Q: The target is an ester cyclase, and the binder is a nanobody.

Target sequence: MSEDNKTSMQRLYQEVIGEGRIELIDELVSPGFVEHEAAPGLEPNRDGVKQFFGMFRAAAPDLTATVEDLIAEGDRVVARVWFSGTQTGELFGLPATGKQFRFQAIDILRFEEGLAVEHWGVTDMAGLMGQLGAPAPETAGTA

Starting nanobody: DVQLQASGGGSVQAGGSLRLSCVASQNILENYFLGWYRQVPGSQRERVALIVFGMIFYAGSVEGRFTISRDNAKNSIYLQMNNLKPEDSAVYYCRAFGRDDYWGQGTQVTVSS

Here is the predicted structure of the unmutated complex.
Amino acid sequence: MSEDNKTSMQRLYQEVIGEGRIELIDELVSPGFVEHEAAPGLEPNRDGVKQFFGMFRAAAPDLTATVEDLIAEGDRVVARVWFSGTQTGELFGLPATGKQFRFQAIDILRFEEGLAVEHWGVTDMAGLMGQLGAPAPETAGTA
Amino acid sequence: DVQLQASGGGSVQAGGSLRLSCVASQNILENYFLGWYRQVPGSQRERVALIVFGMIFYAGSVEGRFTISRDNAKNSIYLQMNNLKPEDSAVYYCRAFGRDDYWGQGTQVTVSS
Repeated sequence: MSEDNKTSMQRLYQEVIGEGRIELIDELVSPGFVEHEAAPGLEPNRDGVKQFFGMFRAAAPDLTATVEDLIAEGDRVVARVWFSGTQTGELFGLPATGKQFRFQAIDILRFEEGLAVEHWGVTDMAGLMGQLGAPAPETAGTA
Repeated sequence: DVQLQASGGGSVQAGGSLRLSCVASQNILENYFLGWYRQVPGSQRERVALIVFGMIFYAGSVEGRFTISRDNAKNSIYLQMNNLKPEDSAVYYCRAFGRDDYWGQGTQVTVSS
């Protein structure tokens, strides 16, 4: 159960994200999946997750995930992971820079009957975007 | 189906200011990445300013002179352009993007010496 769930989460990082096998999301993730960290403009569900990683891999085909910690308790698995790659295409509106990037995330997946059903996470998007483009100083009137 | 309508372009002397506006037909701005782009004839469309993941990014050539903002209550995105230079002359396009990719029709900015 918890070892099977850890294996499934590792497959998401290695096979889906690292190898680009987006189709495996249908095998590893429930149709009723709920995403609590959905990017703006994406659905907070399984299809939104597919779209997000499809976009990311199009901009960085060498995207890889290196799992640093993997901890299971009950129906949840927590991963601390580093993502790295090279931006060769437009990503989140930023033009291709050719820059290498590396950023960390902490992901929590809840599993039911061997399938991922929920995700929570914290992703260092500020670090990523700062590596690819310099954010502007805070300005008055930004809402 | 979302439509973006850009306005506020025009002709101005170098050193002048203009404010561009972009109005969305639906209340969607909180759910998308937002940007302003510009294009001169014969060139690729280039990024001017972005609001992405709650952060703002500017092209180096406009930093300190241009300010992107939004007013969610008015479904509007703005670009305040100060200290305009002839090289800022272009058609300016607003963009709302993410799952979908919406572009405004463009508004011409012409800066004379």

Where do they meet?

A: The site comprises target loops around Pro40, Phe92 and Ala136, plus helical residues including Met125 and Met129. Numbering is sequential along each chain, with no antibody scheme. All structures and binding outcomes here are computational estimates, and none has been measured.

Q: Is changing the binder's Phe57 to Met and Tyr58 to Trp, both in CDR2, likely to make it stickier?

A: No, likely less sticky. Met57 keeps most of the ring's neighbours but loses target Ala134. Tyr58 rests against target Ala136, whereas Trp58 only grazes Ala134. Either replacement could be responsible.

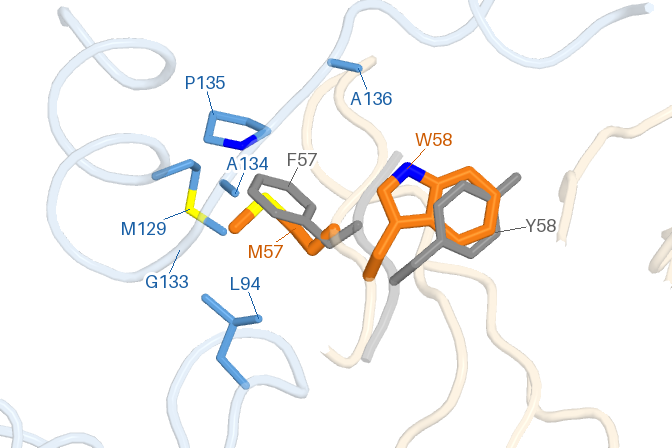
Phe57 to Met and Tyr58 to Trp near target Met129 and Ala136, with old side chains gray, new ones orange and target residues blue. In every panel, a dashed line is a polar contact in that particular model; the text goes by what most predictions agree on, which may be fewer bonds.

Q: Which way does affinity move with Val52 to Ala and Phe57 to Tyr in CDR2?

A: Downward, in the prediction. The shorter Ala52 no longer reaches target Phe92, and Tyr57 trades target Leu94, Gly133 and Pro135 for Pro137. Together they may leave the hydrophobic surface less well covered.

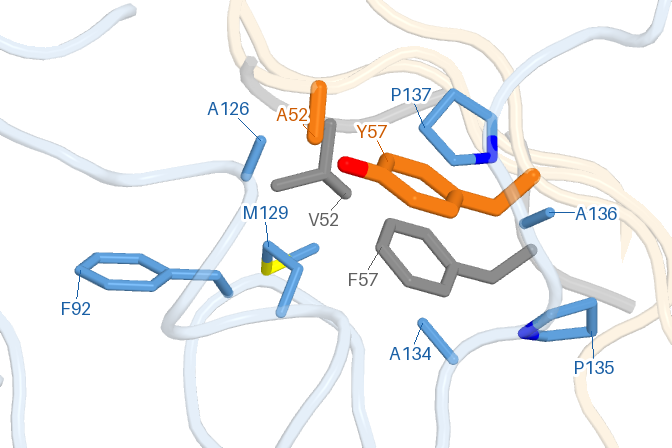
Val52 to Ala and Phe57 to Tyr, with target Phe92, Met129 and Pro137.

Q: What do Asn31 to Met in CDR1 and Leu50 to Asp in CDR2 do to the interaction?

A: They are predicted to loosen it greatly, and no reliable binding arrangement emerges. Beforehand, Asn31 makes a backbone hydrogen bond with target Gly41, and Leu50 lies against target Gly93 and Leu94. Burying a charge beside that leucine is a plausible cost, though the effects cannot be separated.

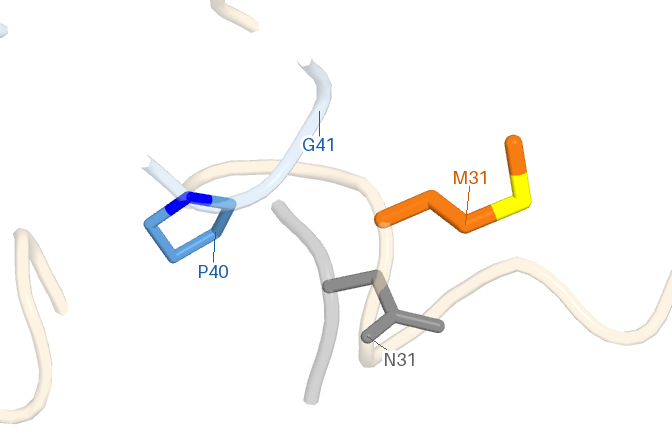
Asn31 to Met, with target Pro40 and Gly41.

Q: Does Phe97 to Pro, in CDR3, make the binder stickier?

A: No, likely less sticky. Phe97 covers target Phe92 and Gly93, while proline reaches only Gly93. The lost contact between aromatic rings probably matters.

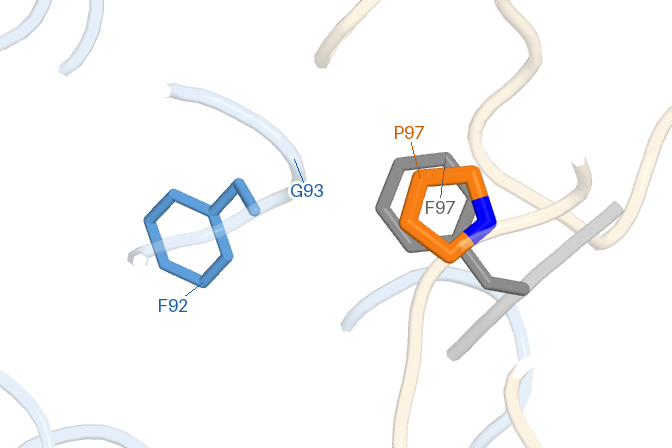
Phe97 to Pro, with target Phe92 and Gly93.

Q: Predict how affinity shifts with Phe53 to Thr in CDR2 and Arg95 to Tyr in CDR3.

A: It likely drops sharply, and the complex cannot be modelled with confidence. This variant removes both a ring nestled among target Ala39, Pro40, Phe92, Met125 and Met129 and the charge that pairs with target Glu90.

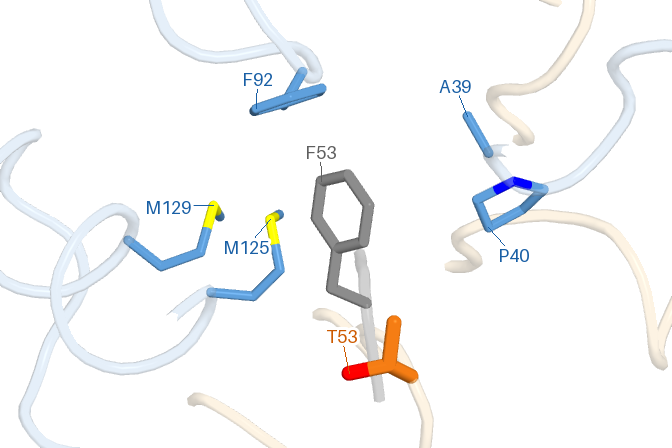
Phe53 to Thr, with target Pro40, Phe92, Met125 and Met129.

Q: Say what Phe57 to Asn does to the interaction.

A: It is predicted to tighten it, and this variant becomes the current lead. Asn57 gives up target Met129 and Pro135, keeps Leu94 and Ala134, and hydrogen-bonds to the backbone of Gly133. Binder Met55 also gains target Ala134, Ala136 and Pro137. A small amide may suit this loop by pairing with its backbone while leaving room for Met55.

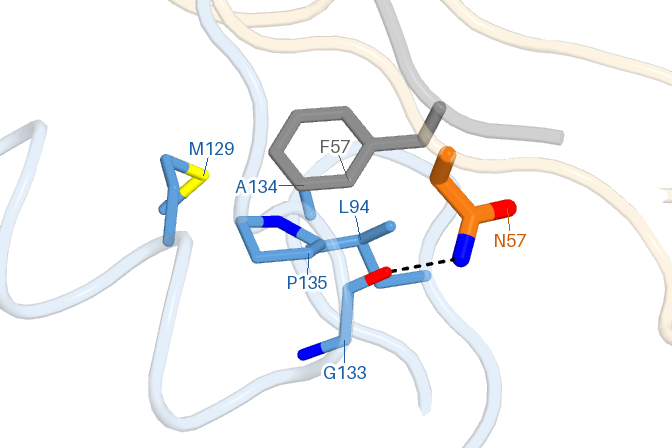
Phe57 to Asn, with target Leu94, Gly133 and Ala134.

Q: Is the current lead stickier with Leu50 to Asn?

A: No, likely far less sticky, with no dependable placement on the target. Asparagine is close to leucine in size, which suggests that the spot against target Gly93 and Leu94 needs a nonpolar side chain.

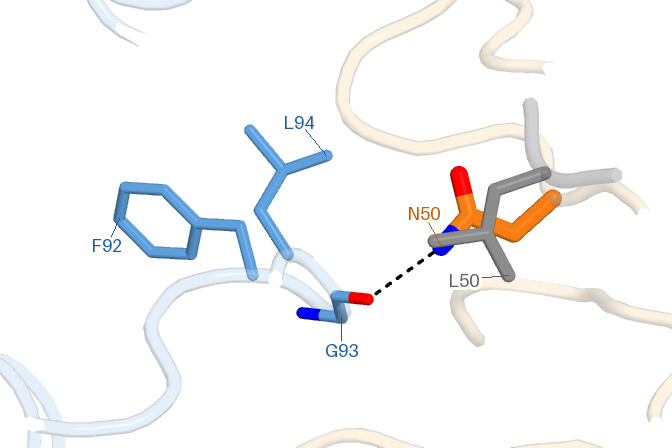
Leu50 to Asn, with target Phe92, Gly93 and Leu94.

Q: In which direction do Phe53 to Leu and, in CDR3, Arg99 to His shift affinity?

A: Steeply downward, by prediction. Leu53 retains only target Phe92 and Met125. His99 hydrogen-bonds to target Gly41 but lacks arginine's salt bridge to Glu43 and its reach to Leu42 and Gln51. Both losses may contribute.

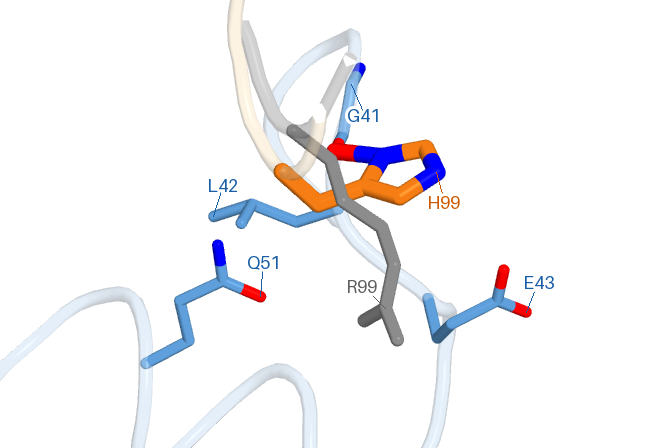
Arg99 to His, with target Gly41, Leu42, Glu43 and Gln51.

Q: What happens to the interaction with Phe53 to Glu and Gly54 to Ser in CDR2?

A: It is expected to loosen greatly. Glu53 brings a charge to a hydrophobic patch and touches only target Pro40. Ser54 loses the backbone hydrogen bond that glycine makes with target Glu138.

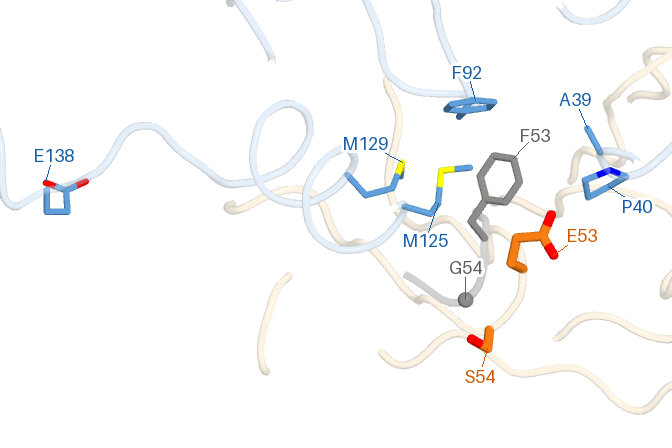
Phe53 to Glu and Gly54 to Ser, with target Pro40, Phe92 and Glu138.

Q: Are Tyr32 to Arg, in CDR1, and Phe53 to Tyr likely to make the binder stickier?

A: Yes, likely stickier, so both join Asn57 in the current lead. Tyr53 keeps an aromatic ring against target Pro40, Phe92, Met125 and Met129, though it loses Ala39. Tyr32 leans on target Gly41, while Arg32 only brushes Pro40 and Gly41. These contacts do not explain the gain, and neither replacement can be credited alone.

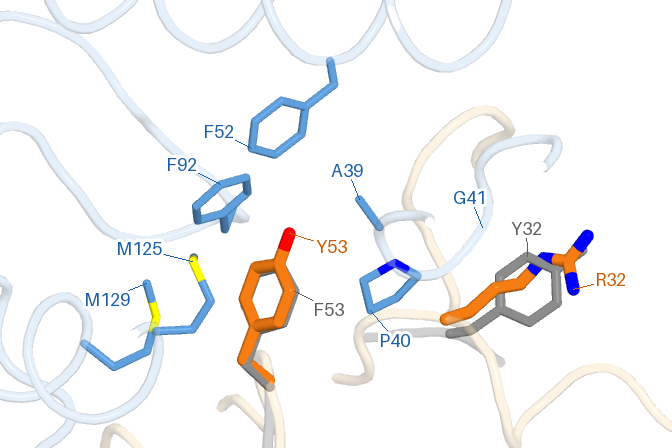
Tyr32 to Arg and Phe53 to Tyr, with target Pro40, Gly41, Phe92 and Met125.

Q: Where does Gly54 to Asp take affinity?

A: Far downward, the prediction says. The backbone hydrogen bond to target Glu138 disappears, as does binder Ile51's contact with that residue. Aspartate may repel the glutamate, but serine also loses this bond, so the loop may need glycine's flexibility.

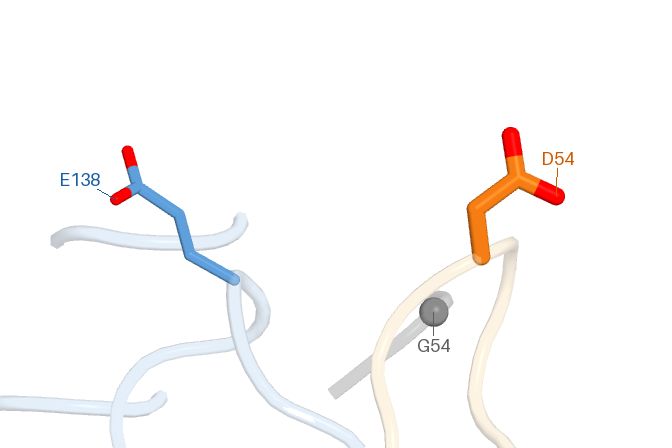
Gly54 to Asp, with target Glu138.

Q: What do Tyr53 to Gly and Ile56 to Thr, both in CDR2, do to the interaction?

A: They likely loosen it severely, leaving the binder's position uncertain. Glycine removes the whole ring from the hydrophobic patch. Threonine offers less nonpolar surface where Ile56 meets target Pro137 and Glu138, beside its backbone bond to Ala136.

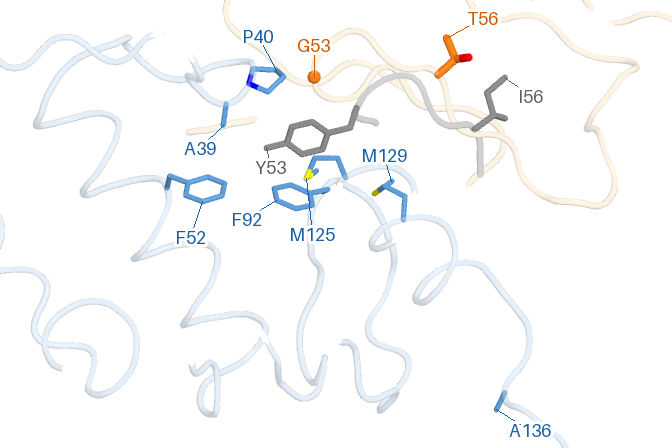
Tyr53 to Gly and Ile56 to Thr, with target Phe92, Met125 and Ala136.

Q: Does changing Asn57 back to Phe make the binder stickier?

A: No, likely much less sticky. The ring regains target Met129 but loses Leu94, Ala134 and the hydrogen bond to Gly133, and binder Tyr53 parts from target Met129. This supports the idea that the amide fits better here.

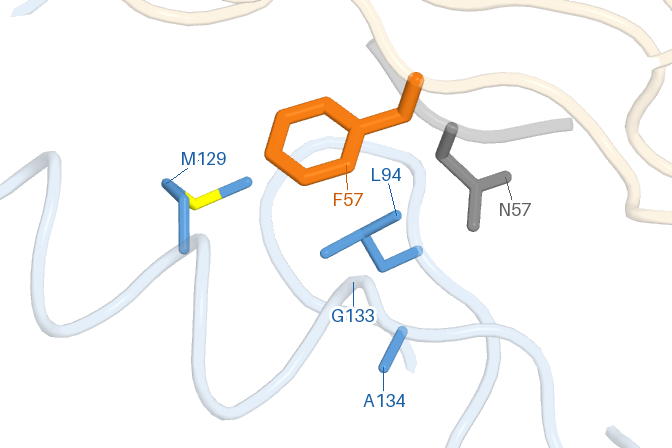
Asn57 to Phe, with target Leu94, Met129, Gly133 and Ala134.

Q: Predict the direction of affinity for Leu50 to His.

A: It likely falls a long way, and no trustworthy bound structure results. Like aspartate and asparagine, histidine is more polar than leucine and probably a poor partner for target Gly93 and Leu94.

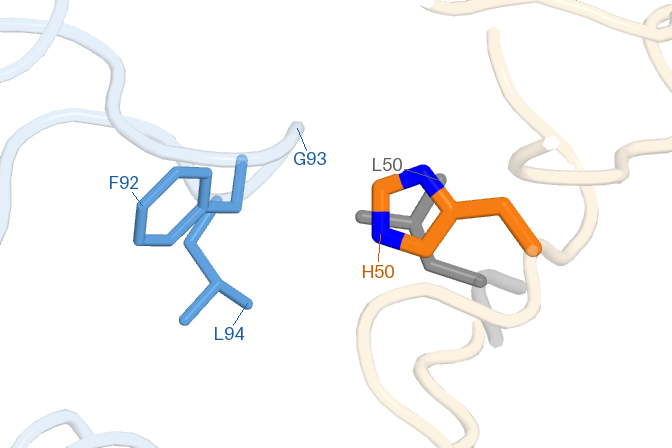
Leu50 to His, with target Phe92, Gly93 and Leu94.

Q: Say what Tyr53 to Ser does to the interaction.

A: It greatly loosens the modelled interaction. Of the ring's contacts, only a faint touch on target Pro40 remains. The binder shifts, and its Val52 leaves target Phe92, suggesting that the ring anchors the surrounding interface.

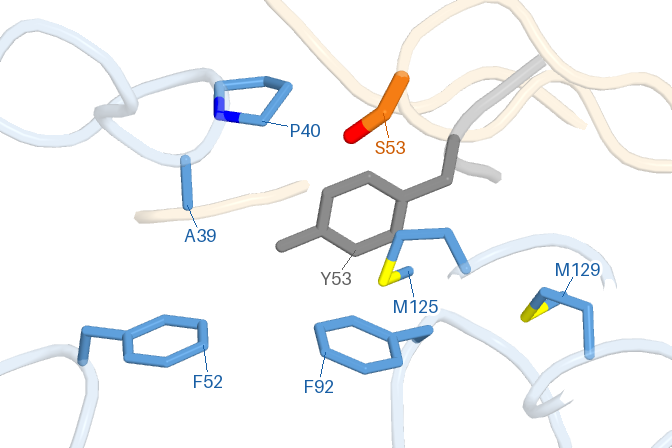
Tyr53 to Ser, with target Pro40, Phe92, Met125 and Met129.

Q: Is the binder stickier with Asn31 to Arg and Phe97 to Leu?

A: No, likely far less sticky. Arg31 preserves the backbone bond with target Gly41, while Leu97 keeps target Phe92 but loses Gly93. Binder Arg99 also loses target Leu42. The proline result makes the missing ring a suspect, but Arg31 may share the blame.

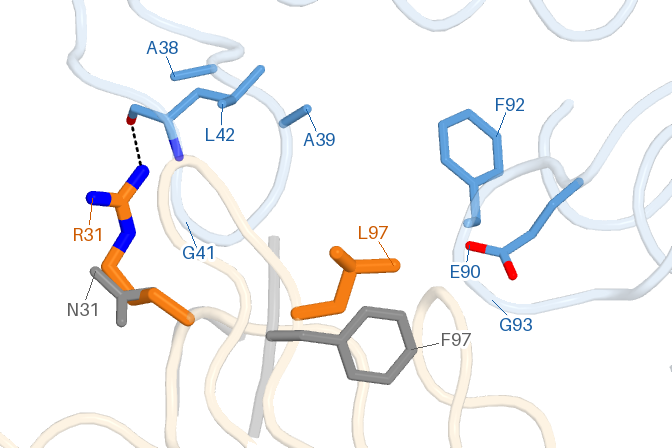
Asn31 to Arg and Phe97 to Leu, with target Gly41, Phe92 and Gly93.

Q: Which way does Phe33 to Asn, in CDR1, move affinity?

A: Predicted affinity drops sharply. Phe33 sits against target Pro40 and Phe92, which asparagine scarcely reaches. A broad nonpolar face seems necessary to span them.

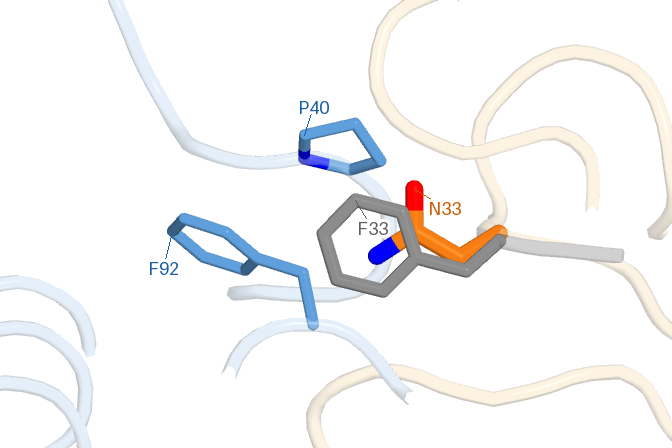
Phe33 to Asn, with target Pro40 and Phe92.

Q: Which design comes out best overall?

A: The one carrying Tyr32 to Arg, Phe53 to Tyr and Phe57 to Asn. It is predicted to bind far better than the start, with a confidently modelled interface.

Final sequence: DVQLQASGGGSVQAGGSLRLSCVASQNILENRFLGWYRQVPGSQRERVALIVYGMINYAGSVEGRFTISRDNAKNSIYLQMNNLKPEDSAVYYCRAFGRDDYWGQGTQVTVSS

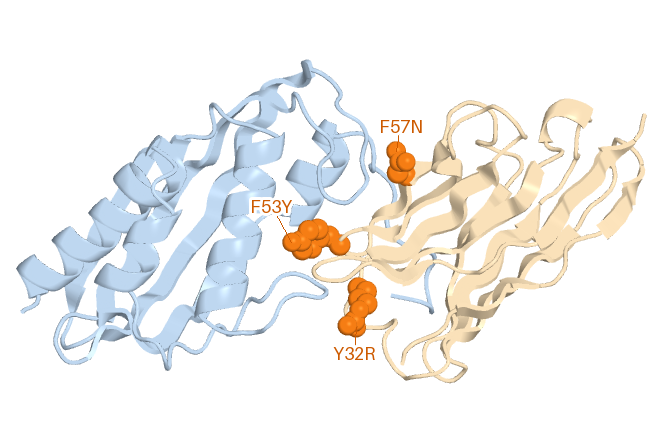
The final complex, with the target pale blue, the binder pale orange and the changed side chains as orange spheres.

Q: What does this target want from a binder?

A: The predictions favor a hydrophobic core around target Pro40, Phe92, Leu94, Met125 and Met129. The binder supplies it with an aromatic ring at 53, phenylalanines at 33 and 97, Leu50 and probably Val52.

Along the target stretch from Gly133 to Glu138, they favor a small hydrogen-bonding amide at binder position 57 and glycine at 54, alongside Met55's contacts and Ile56's backbone bond. Binder Arg99 and framework Arg70 form modelled salt bridges with target Glu43 and Glu138 respectively, though no variant isolates their value.

The predictions disfavor polar residues at 50 or 33, small or charged ones at 53, aspartate at 54, bulky rings at 57 and loss of the ring at 97.